The target is a bacterial histidine phosphatase family protein.

Target sequence: MKQFLTLMVVALFGLSACAAPKTDMPVAEASADLGIDGVYLVRHAEKTTSKDDPALTEAGEARAEVLADLLADKQLTHVHSSDTKRTRDTAAPLAERLGLDVELYDPSDLPAMAAKLKATPGRHLVVGHSNTTPQLTELLGGDGGTEIVEATEYDRLYWVTTSPDEPVVSYMTRFGTLYVADEK

Starting minibinder sequence: MIEADFKESKNIRISPEFEEEFLKKLEENVGGGITSFEDQEKALLIFIEMLRENPDKYELVKQ

Here is the predicted structure of the unmutated complex.
Amino acid sequence: MKQFLTLMVVALFGLSACAAPKTDMPVAEASADLGIDGVYLVRHAEKTTSKDDPALTEAGEARAEVLADLLADKQLTHVHSSDTKRTRDTAAPLAERLGLDVELYDPSDLPAMAAKLKATPGRHLVVGHSNTTPQLTELLGGDGGTEIVEATEYDRLYWVTTSPDEPVVSYMTRFGTLYVADEK
Amino acid sequence: MIEADFKESKNIRISPEFEEEFLKKLEENVGGGITSFEDQEKALLIFIEMLRENPDKYELVKQ
């Protein structure tokens, strides 16, 4: 079976002047009827080098705003963060726009977090860390993929469905300033 | 950009018929390519709807 069912975005189209014939409909109203519960998962955005609870850099703050822009109309019902400045500040722009509290979770007990997410209907954002974000994705039944490169990789956006009695569907995309892997 | 890690590999193996129909629906609903996050979200929704409508055209893969 071919794997190209995942995003086959081909840069060769670039910006075709023949604008794709997209349906031009208000997204917000359509989103209310998706019937799809699930979880978006991200690592915290770029951080300073401080050794004591580092804050986001200016680039990290910009990434948090891009995240909020992407998810503001996705009908999120919950926003979760571990309790560090960098994770809370990554979650905050979206939570503030939606009028949602940022709910804290314990990143040292990911099985408990996965169980809570599966038991809580709705559409969730979870902000975590380079080591926890792929792992929590796996615990939800999704594909966490490779290890996140701690020093430089802040751009993964995971999605995992949580609707009961249906197959788990997961995917990963990238947002904001993209990570570039080292050549070999 | 491009790489998706949509993930047949974990849970779901689709049939050639499912794949062909999915690509057709992508072309009809997203047009010439998937170039934005919104296009990716539309593709995901199409895929999920097709799973719901076609239980005989895919199989669950052992985890």
């Amino acid at each position: 079976m071919k794997q190209f069912l995942t995003l086959m975005v081909v840069a060769l189209f670039g910006l075709s002047a023949c604008a794709a014939p997209k349906t031009d409909m208000p997204v917000a109203e359509a989103s209310a009827d998706l019937g799809i519960d699930g979880v978006y998962l991200v690592r915290h955005a770029e951080k300073t080098t401080s050794k004591d609870d580092p804050a986001l850099t200016e680039a990290g703050e910009a990434r948090a705003e891009v995240l909020a822009d992407l998810l503001a109309d996705k009908q999120l019902t919950h926003v979760h963060s571990s309790d560090t400045k960098r994770t809370r500040d990554t979650a905050a722009p979206l939570a503030e726009r939606l009028g949602l509290d940022v709910e804290l979770y314990d990143p040292s007990d990911l099985p408990a977090m996965a169980a809570k997410l599966k038991a809580t209907p709705g559409r969730h954002l979870v902000v975590g860390h380079s080591n926890t974000t792929p792992q929590l994705t796996e615990l939800l039944g999704g594909d966490g993929g490779t290890e996140i490169v701690e020093a430089t990789e802040y751009d993964r956006l995971y999605w995992v469905t949580t609707s009961p009695d249906e197959p788990v569907v997961s995917y990963m995309t990238r947002f904001g300033t993209l990570y570039v892997a080292d050549e070999k | 950009m491009i790489e998706a890690d949509f993930k047949e590999s974990k849970n779901i193996r689709i049939s050639p018929e499912f794949e062909e129909e999915f690509l057709k629906k992508l072309e009809e609903n997203v047009g010439g390519g998937i170039t934005s996050f919104e296009d990716q979200e539309k593709a995901l929704l199409i895929f999920i709807e097709m799973l719901r409508e076609n239980p005989d055209k895919y199989e669950l893969v052992k985890q």

All structures and binding effects described here come from computation, and none has been measured.

## Q40A

Would the mutation Q40A leave the binder holding the target any differently from the starting design? Yes, it is predicted to bind more strongly.

Q40, in the binder's second helix, hydrogen bonds to target T173. Alanine gives up that bond and rests against target Y171 instead. The binder repositions, and its K7 gains a salt bridge with target D143 and a backbone hydrogen bond with target S170. A small side chain may let the helix sit more comfortably against the target's strand. This candidate becomes the best design so far.

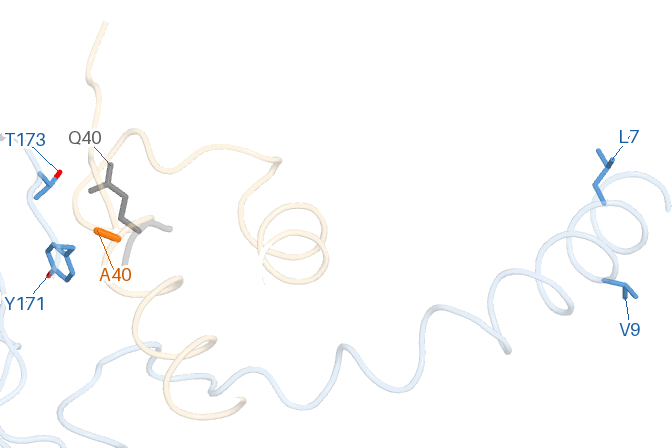
Q40A near target Y171 and T173, with the old side chain in gray, the new one in orange and target residues in blue. The close-ups each come from a single predicted structure, whose polar contacts are dashed; the text follows the consensus of the predictions, so the two can differ.

## E8G

Relative to the best design so far, would E8G be expected to raise or lower binding? Raise it, most likely.

E8, in the binder's first strand, only grazes target V168. With glycine there, the binder shifts and position 8 forms a backbone hydrogen bond with target S170, while binder R13 meets target F4. Strands pair through their backbones, so removing a little-used side chain plausibly eases the approach. G8 is carried forward.

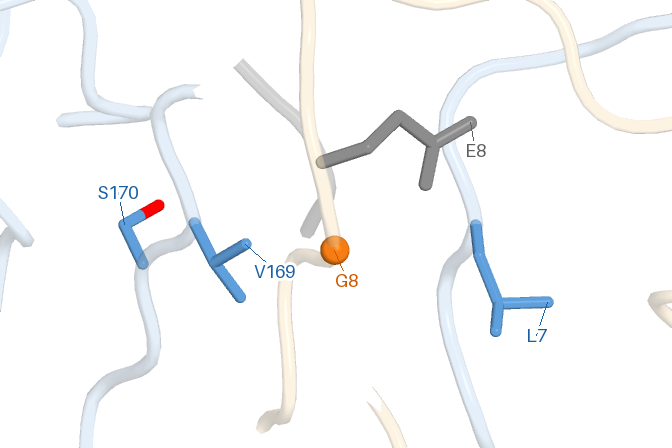
E8G beside target L7, V169 and S170.

## D5A and K7F

Does combining D5A and K7F improve, impair or maintain binding? The prediction is that it improves it.

In the binder's first strand, K7 lies against target D143, S170 and Y171, with a backbone bond to S170. F7 instead meets V169 and Y171, whose nonpolar surfaces suit an aromatic ring. In the preceding loop, D5 bonds to the backbone of target M172, whereas A5 touches T173. Binder F6 takes over the M172 bond and settles against target D143 and G145. Neither mutation can be credited alone, and both are kept.

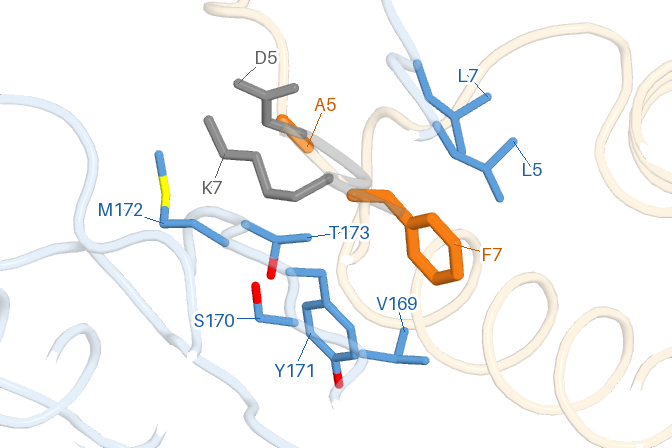
K7F and D5A, with target V169, S170, Y171, M172 and T173.

## F37L

If F37L were the only difference from the best design so far, would binding remain the same? No, it is predicted to fall sharply.

F37, in the binder's second helix, nestles among target Y40, L70, L71, K74 and L157. Leucine keeps part of this patch and touches Y171, but loses Y40 and L71. Binder E41 also loses its hydrogen bond to target Y171. The site seems to need a broad ring, which hydrophobicity alone does not replace. F37 stays.

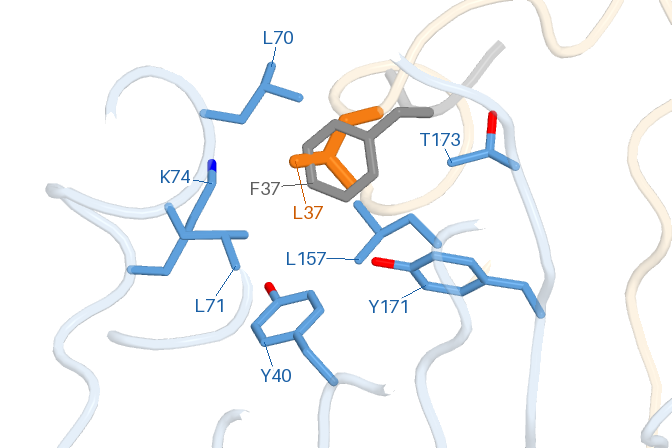
F37L among target Y40, L70, L71, K74, L157 and Y171.

## E41N

Would E41N change how the binder holds the target? Yes, it is expected to bind far more weakly.

E41, a helical turn beyond binder F37, hydrogen bonds to target Y40 and Y171. Asparagine is shorter and uncharged, and may be unable to bridge those hydroxyl groups. The candidate cannot be placed reliably on the target, so its contacts are unknown and this explanation is tentative. The mutation is dropped.

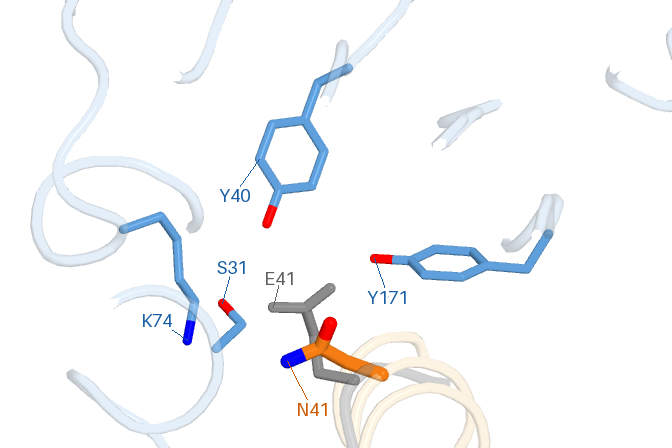
E41N laid onto the earlier design's pose, near target Y40, K74 and Y171.

## Y58E

Should Y58E raise or lower predicted binding? Lower it, most likely.

Y58, in the binder's third strand, just brushes target P167. Glutamate finds no lasting partner, and binder L60 loses P167 too, while binder L45 parts from target M25. The ring may help organize a nonpolar surface around the proline, a role that suits a charged group poorly. The best design so far is unchanged.

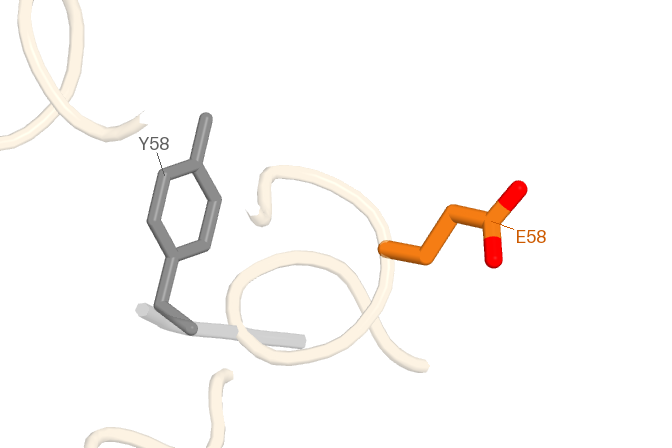
Y58E, with the old binder laid onto the new pose and no target residue near enough to be drawn.

## F6V and E27M

Do F6V and E27M together improve, impair or maintain binding? They are predicted to impair it severely.

F6, in the binder's first strand, covers target D143, G145 and M172. Valine preserves the backbone bond to M172 but gives up the side-chain contacts. In the first helix, E27 has no consistent partner, and M27 only skims target P21. Losing the ring is the likelier cause, although the mutations are not tested apart. Neither is kept.

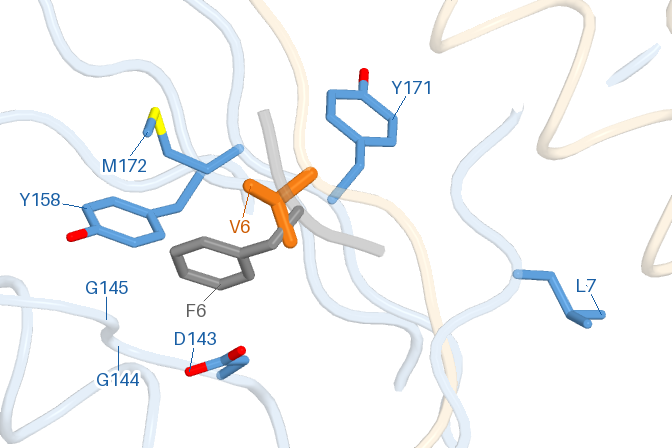
F6V near target D143, G145 and M172.

## I12M

With I12M as the only change, would binding stay the same? No, the computed binding drops a long way.

Both isoleucine and methionine touch target P167 from the binder's second strand, so the local contacts explain little. Elsewhere, binder Y58 gains P167, but F6 loses target G145 and K10 loses target G142 and D143. A side chain that branches next to the backbone, as isoleucine does, favors strands and may steady this stretch better than flexible methionine. The candidate is set aside.

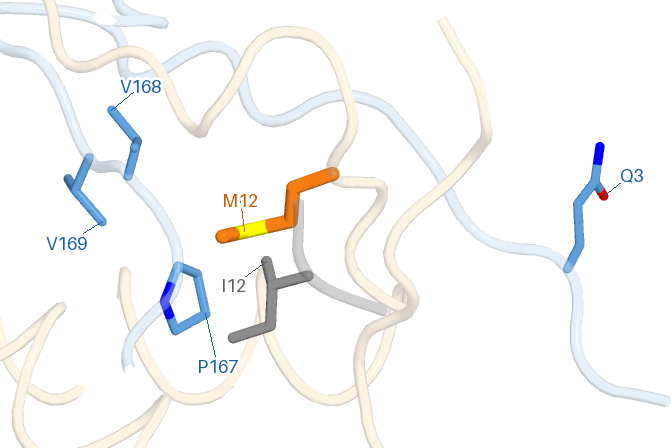
I12M beside target P167, V168 and V169.

## L44H

Would the binder hold the target any differently with L44H? Yes, more weakly, according to the prediction.

L44, in the binder's second helix, sits against target W159 and V169. Histidine keeps both, reaches Y171 and hydrogen bonds to W159, though binder K10 loses its bond to target G142. The added contacts may not repay the cost of burying a polar ring in a hydrophobic patch. Leucine is retained.

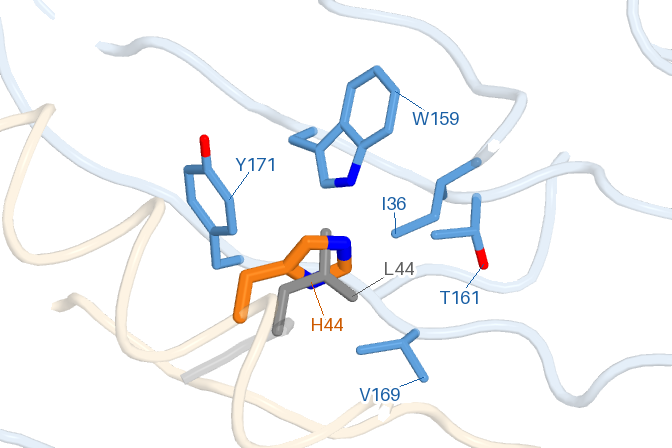
L44H among target I36, W159, V169 and Y171.

## E38D, E41D and L44V

Would E38D, E41D and L44V together be expected to raise or lower binding? Most likely lower it, and by a lot.

All three shorten side chains in the binder's second helix. E38 has no stable contact, whereas D38 forms a salt bridge with target K74. D41 also pairs with K74 and keeps the bond to target Y171, but loses Y40. V44 still touches target W159 and trades V169 for Y171. The binder moves, and its A5, F6 and N11 lose contacts. The blame cannot be divided, but the new salt bridges do not make up for the losses. None of these mutations is adopted.

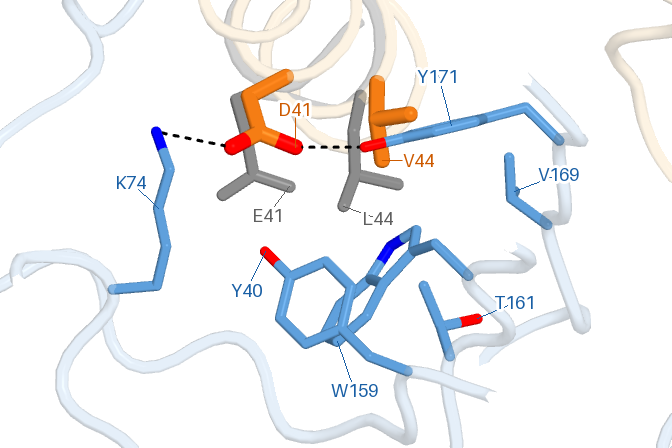
L44V and E41D, with the old binder laid onto the new pose, near target Y40, K74, W159, V169 and Y171.

## G31A and E41V

Is binding improved, impaired or maintained by G31A with E41V? It is likely to be greatly impaired.

G31 lies in a binder loop and has no regular contact with the target. At position 41, valine cannot make glutamate's hydrogen bonds to target Y40 and Y171. That fits the E41N result, but alanine might also strain the loop, and the modelled complex is too uncertain to show the new contacts. Both mutations are discarded.

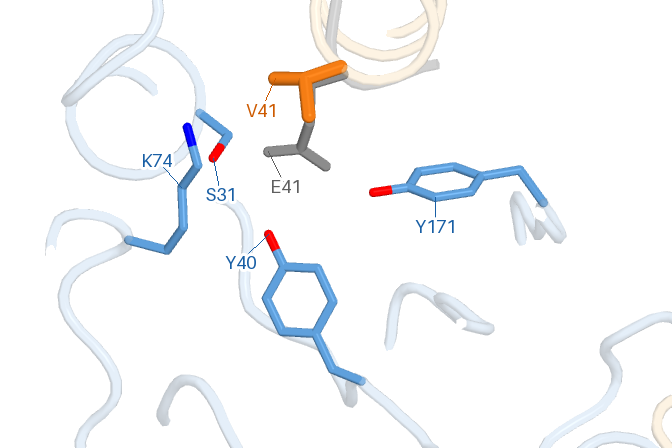
E41V laid onto the earlier design's pose, near target Y40, K74 and Y171.

## I12V, L45E and Y58W

If I12V, L45E and Y58W were the only differences, would binding remain the same? No, it is predicted to increase.

Binder V12 keeps isoleucine's branching and its contact with target P167. W58 rests on that proline, which tyrosine only brushed. In the second helix, L45 touches target M25 and L34, while E45 keeps L34 and lies against target E29, an awkward meeting of negative charges. Binder L44 also gains target I36. The larger ring on P167 is a plausible benefit, but no mutation is isolated, and E45 may simply be tolerated. All three enter the best design so far.

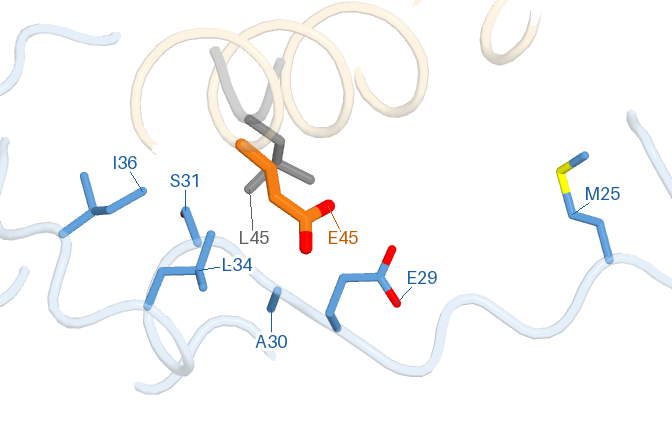
L45E near target M25, E29, L34 and I36.

## E3T and A40L

Would E3T with A40L make any difference to binding? Yes, it is expected to weaken.

E3, in the binder's opening loop, hydrogen bonds to target T146, touches M172 and bonds through its backbone to R174. Threonine makes only glancing contact with target A11, L12 and R174. In the helix, L40 adds target T173 to alanine's contact with Y171, while binder A5 and F7 lose backbone bonds to target A11 and V9. Either the lost E3 contacts or renewed bulk at position 40 could be responsible. E3 and A40 stay.

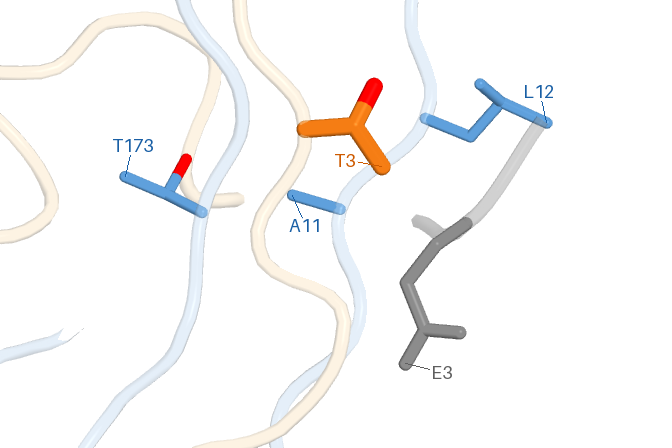
E3T, with the old binder laid onto the new pose, near target A11, L12 and T173.

## E41T

Would E41T raise or lower binding relative to the best design so far? It is predicted to lower it substantially.

Binder E41 touches and hydrogen bonds to both target Y40 and Y171, whereas threonine keeps just the bond to Y171. Asparagine, aspartate, valine and threonine are all shorter than glutamate, and each appears in a much poorer candidate, though aspartate and valine come with other mutations. This suggests that the position needs enough reach to engage both tyrosines. E41 remains.

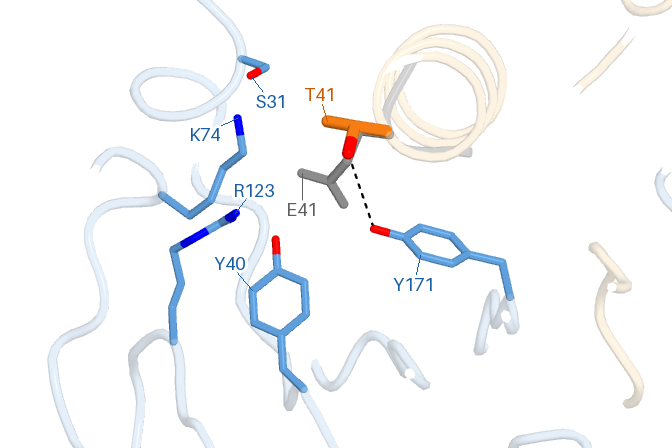
E41T near target Y40, K74 and Y171.

## I14S

Does I14S improve, impair or maintain binding? It likely maintains it.

I14, in the binder's second strand, touches target L7 and bonds to the backbone of target L5. Serine holds neither contact. The binder shifts, losing further backbone bonds to target V9 and A11, while its E41 gains a salt bridge with target K74. These changes may offset each other, or the contacts with the target's N-terminal stretch may count for little. With no clear gain, I14 is kept.

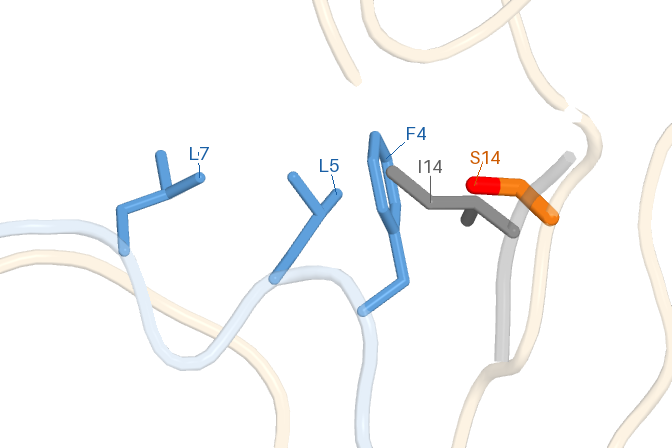
I14S beside target F4, L5 and L7.

## What the target favors

The best design overall carries D5A, K7F, E8G, I12V, Q40A, L45E and Y58W. It has a confidently modelled interface and is predicted to bind far better than the starting design.

Final sequence: MIEAAFFGSKNVRISPEFEEEFLKKLEENVGGGITSFEDAEKALEIFIEMLRENPDKWELVKQ

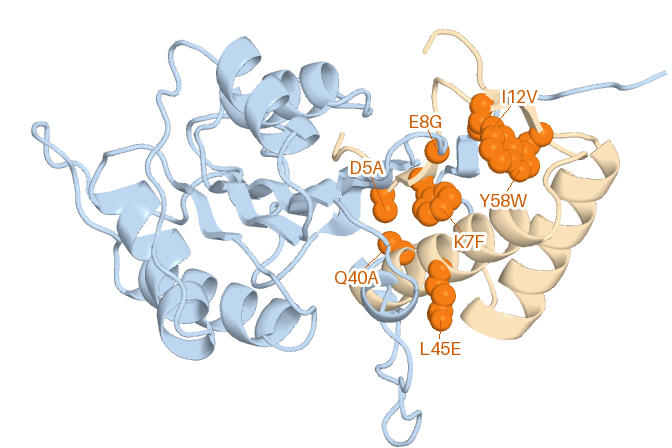
The whole final complex, with the target in pale blue, the binder in pale orange and side chains that differ from the start as orange spheres.

The predictions favor a binder whose second helix carries the main side-chain contacts. F37 supplies a broad ring for the target's patch around L70, L71 and L157, E41 reaches target Y40 and Y171, and L44 offers a nonpolar surface to target W159 and V169. Position 40 does best with a small alanine against target Y171.

Alongside the helix, they favor backbone pairing with target S170 and M172, with glycine at binder position 8. Aromatic rings at binder positions 6 and 7, and a branched residue at 12 with an aromatic at 58 around target P167, also belong to the preferred design, though much of that evidence comes from combined mutations.

The changes to avoid are a shorter side chain at binder position 41, leucine at 37, polar histidine at 44, methionine at 12 and glutamate at 58. Extra hydrogen bonds or salt bridges offer little predicted benefit when they come at the expense of these fits.